Engineer: A tyrosine on a loop is the lone aromatic residue in this site, beside a patch of leucines and a helix bearing lysine and arginine. The target is an SgcJ/EcaC family oxidoreductase from Streptomyces phaeochromogenes: MGSAGSALPQLKRLIQRQADAWNRGDGTAFANTYAEDAEFITFDGTHLRGRPEMARNFQIYFDHYTKGTRLVFTKVPVTLRYPTPTTAVMITNGCVANPGEPECRPDSHSVQTYVAAHRERGWELVSFQNTRVQNLLPPPRT

The starting minibinder has 73 residues: MSLREKFAEALSEMEEEDLEEIEKEARERLEAGEDYVEPGEDLQWISADVGDPDYNVPFTAKELLELLKKIRS

Computed backbone of the complex, before any changes:
Amino acid sequence: MGSAGSALPQLKRLIQRQADAWNRGDGTAFANTYAEDAEFITFDGTHLRGRPEMARNFQIYFDHYTKGTRLVFTKVPVTLRYPTPTTAVMITNGCVANPGEPECRPDSHSVQTYVAAHRERGWELVSFQNTRVQNLLPPPRT
Amino acid sequence: MSLREKFAEALSEMEEEDLEEIEKEARERLEAGEDYVEPGEDLQWISADVGDPDYNVPFTAKELLELLKKIRS
Repeated sequence: MGSAGSALPQLKRLIQRQADAWNRGDGTAFANTYAEDAEFITFDGTHLRGRPEMARNFQIYFDHYTKGTRLVFTKVPVTLRYPTPTTAVMITNGCVANPGEPECRPDSHSVQTYVAAHRERGWELVSFQNTRVQNLLPPPRT
Repeated sequence: MSLREKFAEALSEMEEEDLEEIEKEARERLEAGEDYVEPGEDLQWISADVGDPDYNVPFTAKELLELLKKIRS
């Protein structure tokens, strides 16, 4: 049976594996949660293309900037949509907590967009983009 | 299809590990003397899948346990 109908548990597992890889600082494991040909855009606009480039850059990032931190999802997912039976778009909210701290770093709150595709081996993450939350505009009136 | 029907369908497609976590959450609510379920991560995933941005769970804890019994049998 189905492609889209089984997406939810597979996407959930991919997100869990990604957080686990982050939390232990493993760049290869983090990159392996993405498709071989995936496109990854960091919060600052750095564009990583493909698993080998992602693995190298994630490992540098984990070693020098995020060692010991925890990836925290505050809303997972906010949005889950299937534009086609083999395509999923997912929005999540997250942040990063420093070692030993229960709360996230104040300026780390962010919104993620993931695109996933159903392929021969199942659902895979094929695109990602991260946006940091900024309060540059007034809240909408109610 | 109603929200309850969509939710039950999505629940039926979850992996066993996820169903075990959902069952644990529902039992914890009943043990606390409450019949509603505050959605943990697994239930939040299901609510989002069915298009409910507020993460409402359209079943009581007891109803969830009954559904899980049928799904896991």

Analyst: All structures and binding effects here are computed, and none has been checked by experiment. That tyrosine is target Y82, which hydrogen-bonds to binder D49. Nearby on the binder's third helix, W45 lies against target L8, L11, K12, I15, V76, P77, L80 and M90.

Engineer: How is binding affected by the binder replacements D18E and D49G?

Analyst: Negatively, in the prediction, and the pose becomes uncertain. D18, in the second helix, forms a salt bridge with target K12, while D49 touches L8 and L80 as well as Y82. Glycine removes that side chain and may loosen the helix, though D18E could also contribute.

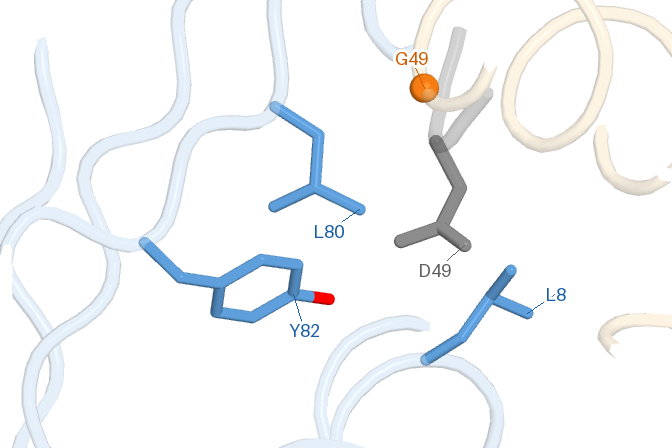
D49G overlaid on the parent pose near target L8, L80 and Y82, with the old side chain gray, the new orange and the target blue. Here and below, any dashes link polar atoms that lie close in one sampled model; the description keeps to bonds found in a majority of the models.

Engineer: Do E15Y and D42N weaken or strengthen binding?

Analyst: They strengthen it in the model, so this design becomes the parent sequence. In the loop after the first helix, Y15 gives up glutamate's salt bridge to target R13 and rests against both P9 and R13. In the third helix, N42 trades a salt bridge with target K12 for a hydrogen bond. A ring suits proline and arginine surfaces, but either replacement could explain the gain.

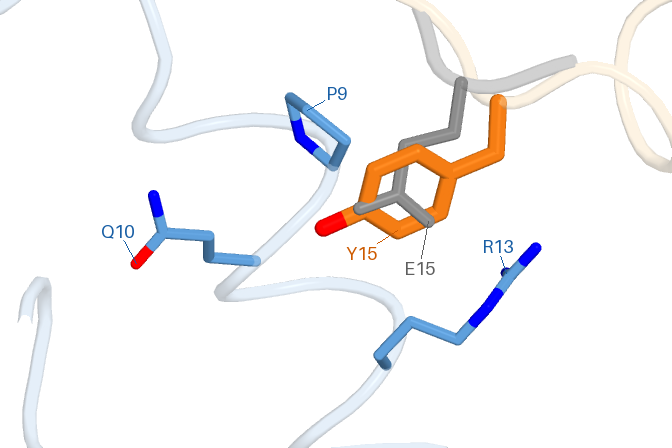
E15Y with target P9, Q10 and R13.

Engineer: Evaluate K6I, E13Q and D49L: better binder, worse or equivalent?

Analyst: A much worse binder is predicted, with no reliable pose. In the binder's first helix, K6 makes no lasting contact and E13 touches target G5. Leucine at 49 cannot keep the hydrogen bond to Y82, a plausible cause that isn't isolated here.

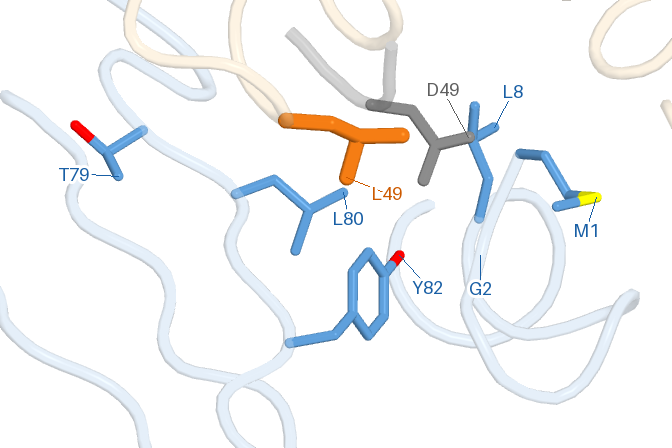
D49L overlaid on the parent pose near target L8, L80 and Y82.

Engineer: How would A48V and D49E change engagement with the target?

Analyst: They strengthen the modeled engagement, and both enter the parent sequence. The larger V48 reaches target T79 in addition to P77. E49 keeps the Y82 hydrogen bond, adds one to S6, and lies against L8, L80 and Y82. This extra reach seems to outweigh losing W45's contact with L80 and binder Y55's bond to the P77 backbone.

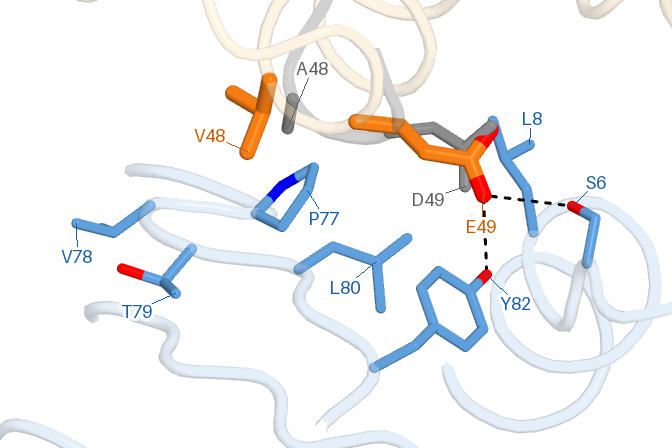
D49E and A48V with target S6, L8, P77, T79, L80 and Y82.

Engineer: What would you expect from E13R and W45F?

Analyst: Expect much weaker binding, with the binder's placement in doubt. E13 only grazes target S6 and P9, whereas W45 spans the hydrophobic patch. The smaller phenylalanine may leave too little packing in this setting.

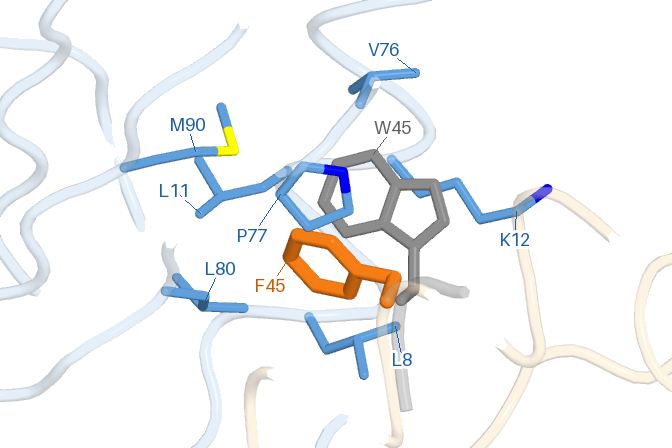
W45F overlaid on the parent pose near target L8, L11, K12, V76, P77 and M90.

Engineer: How is binding affected by E13R and W45F together with S47A?

Analyst: Very negatively, again without a dependable predicted pose. S47, in the third helix, has no stable contact with the target. Alanine generally favors helices, but here it doesn't offset the other replacements.

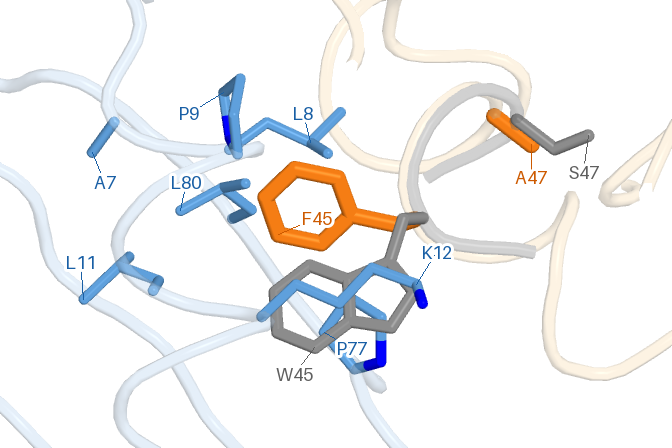
W45F and S47A overlaid on the parent pose near target L8, K12, P77 and L80.

Engineer: Do R29A and W45F weaken or strengthen binding?

Analyst: They weaken predicted binding sharply, and the pose is unresolved. R29, in the second helix, makes no persistent target contact. With E13 intact this time, suspicion falls on shrinking the ring at 45 in this parent sequence.

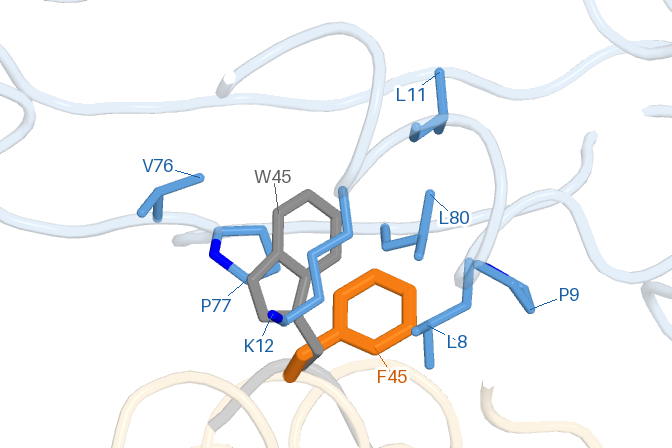
W45F overlaid on the parent pose near target L8, L11, V76 and P77.

Engineer: Evaluate Y15F and E17F.

Analyst: A far worse binder by prediction, with no trustworthy pose. Both Y15 and the second helix's E17 lean on target R13, and E17 forms a salt bridge with it. The phenylalanines remove a hydroxyl and a negative charge, probably a poor match for that basic surface.

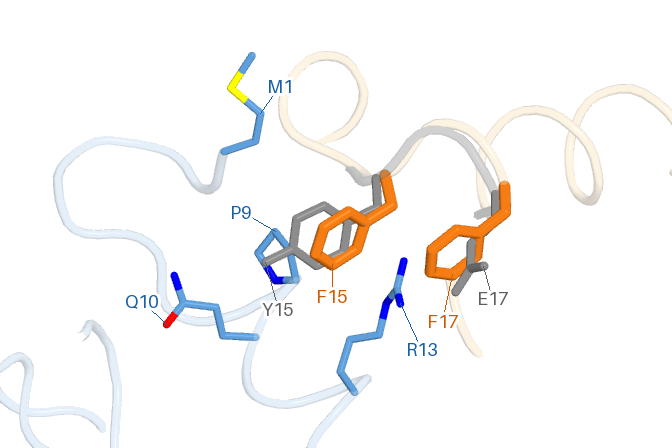
Y15F and E17F overlaid on the parent pose near target P9, Q10 and R13.

Engineer: How would W45P and V48L change engagement?

Analyst: They greatly weaken the computed engagement and leave the pose unsettled. Proline removes the ring covering the hydrophobic patch and likely distorts the third helix. That obscures whether leucine could take valine's place against target P77 and T79.

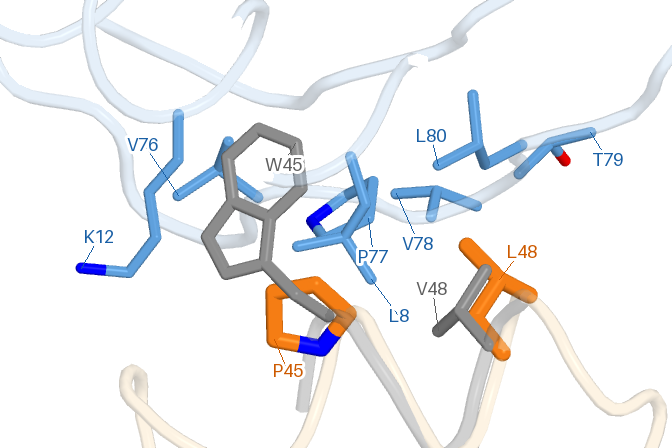
W45P and V48L overlaid on the parent pose near target L8, V76, P77 and T79.

Engineer: What would you expect from E13R and Y15L?

Analyst: Expect weaker binding, probably. Binder R13 finds no steady partner, and L15 keeps target P9 but loses target R13. W45 regains L80, while Y55 touches K75 and recovers its P77 backbone bond. The decline despite those gains suggests that tyrosine's broad ring matters.

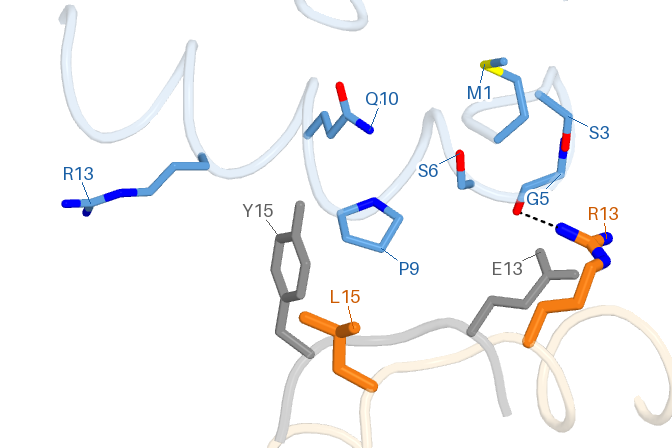
Y15L and E13R with target G5, S6, P9 and R13.

Engineer: How is binding affected by E13R and E49V?

Analyst: Very negatively in the model, which cannot place the binder reliably. Valine can't make E49's hydrogen bonds to target S6 and Y82. Since the previous design holds a pose with E13R, valine is the likelier cause.

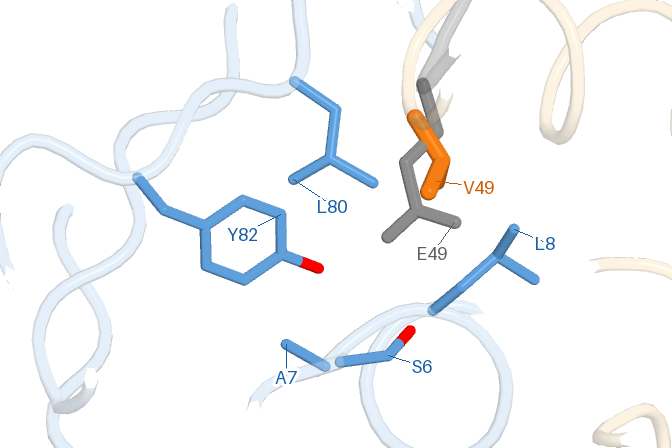
E49V overlaid on the parent pose near target S6, L8, L80 and Y82.

Engineer: Do E13S, Q44I and E49K weaken or strengthen binding?

Analyst: They are predicted to weaken it greatly, with no convincing pose. Serine shortens a marginal contact, isoleucine removes binder Q44's hydrogen bond to the target P77 backbone, and lysine reverses the charge facing Y82. Their effects can't be separated.

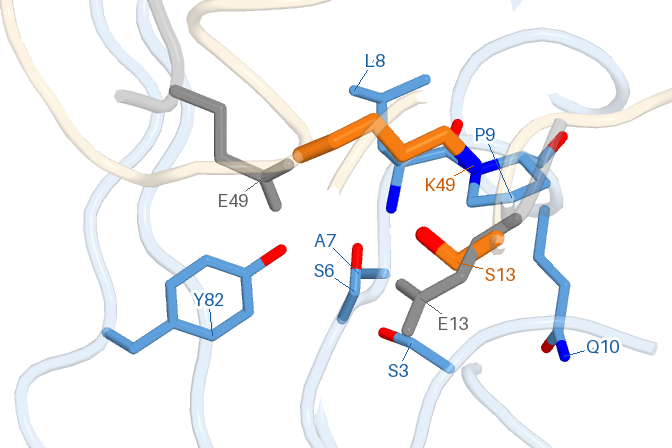
E49K and E13S overlaid on the parent pose near target S6, L8, P9 and Y82.

Engineer: Evaluate E13R, E41L and W45F.

Analyst: A far better binder, as modeled, and the new parent sequence. E41 has no regular partner, but L41 extends the third helix's packing onto target K12, Q16 and V76. F45 keeps tryptophan's contacts except I15, and binder R13 touches G5. Binder M14 gains P9, Y15 bonds to Q10, and E21 pairs with K12, though E49 loses S6.

E13R and W45F fare badly without E41L, so leucine makes the difference in this combination, perhaps by supplying packing that the smaller ring lacks. Whether it needs the other replacements is unknown.

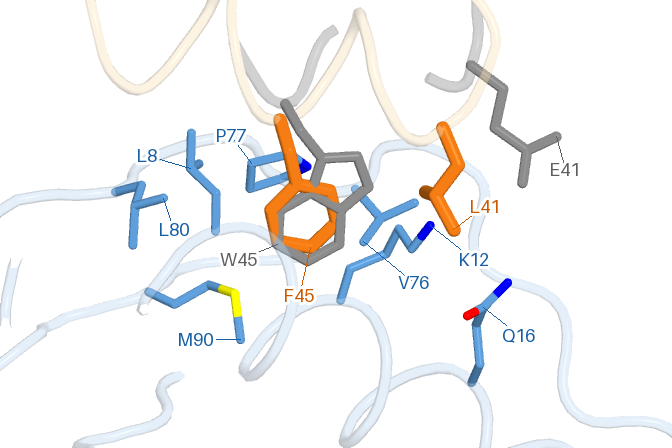
W45F and E41L with target L8, K12, Q16, V76, P77 and M90.

Engineer: How would R29A and S47A change engagement?

Analyst: They leave predicted engagement about the same, and the parent sequence stays. Neither position holds a target contact before or after, which probably explains the tolerance.

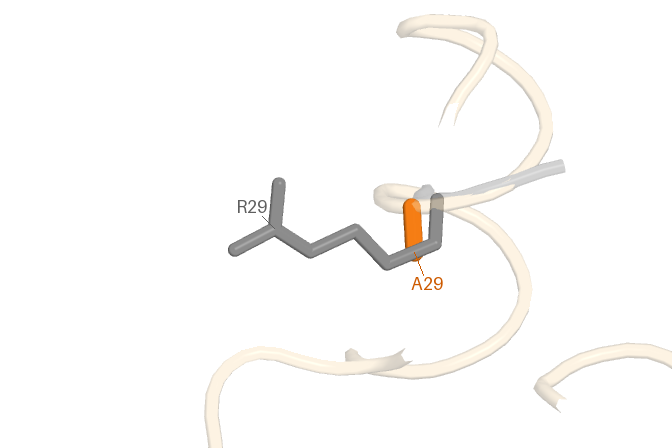
R29A, with no target residue close enough to draw.

Engineer: What would you expect from R13D and D18N in the binder?

Analyst: Expect much weaker binding and a doubtful pose. Binder R13 touches only G5, but D18 now forms salt bridges with target K12 and R13. Losing that charge is the more obvious explanation, although R13D may share responsibility.

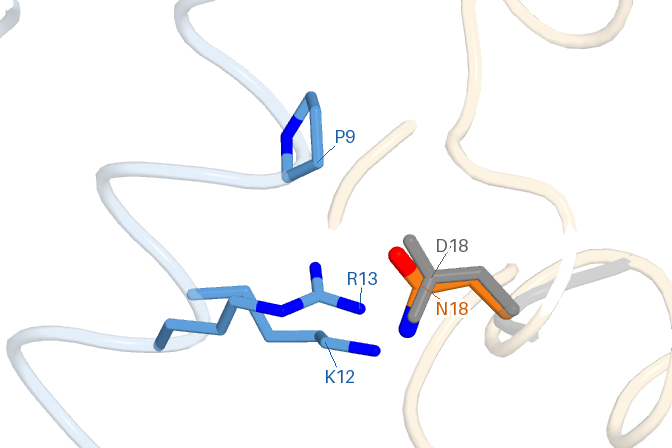
D18N overlaid on the parent pose near target P9, K12 and R13.

Engineer: How is binding affected by E20D, R29A and D52N?

Analyst: It isn't, really, according to the prediction, so the parent sequence stands. Positions 20 and 29 in the second helix and 52 in a loop have no lasting target contact either way. Binder Y55 loses its contact with K75 at little apparent cost.

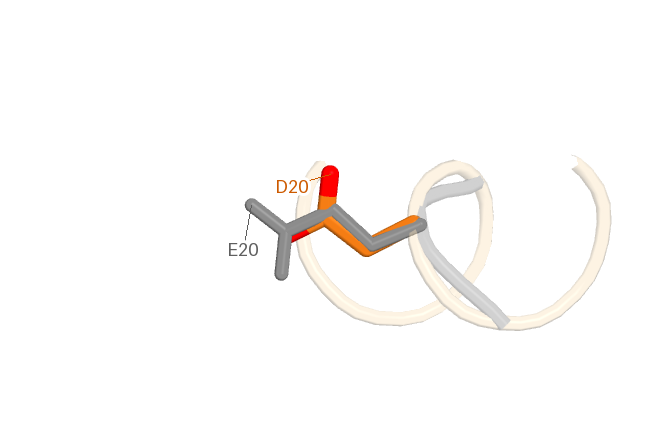
E20D, with no target residue close enough to draw.

Engineer: Which design is best overall?

Analyst: The one carrying E13R, E15Y, E41L, D42N, W45F, A48V and D49E. It has a confidently modeled interface and far better predicted binding than the start: MSLREKFAEALSRMYEEDLEEIEKEARERLEAGEDYVEPGLNLQFISVEVGDPDYNVPFTAKELLELLKKIRS

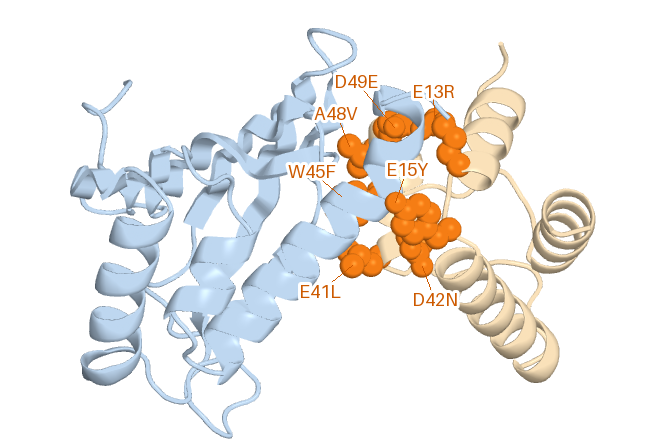
The final complex, with the target pale blue, the binder pale orange and side chains that differ from the start as orange spheres.

Engineer: What does this target want from a binder?

Analyst: The predictions favor a hydrophobic helix face with polar edges. An aromatic ring at binder position 45 covers target L8, L11, V76, P77 and M90, with leucine at 41 beside it and valine at 48 against P77, T79 and L80. Glutamate at 49 bonds to Y82, while Q44 and Y55 bond to the target loop backbone at V76 and P77.

Along the target helix, they favor M14 and Y15 against P9, asparagine at 42 bonding to K12, and acids at 17, 18 and 21 facing K12 and R13. Positions 20, 29, 47 and 52 tolerate the replacements tried.

They argue against phenylalanine at 45 without leucine at 41. With less certainty, since these replacements come in groups, they also disfavor proline at 45, and losing the acid at 17, 18 or 49 or the tyrosine at 15.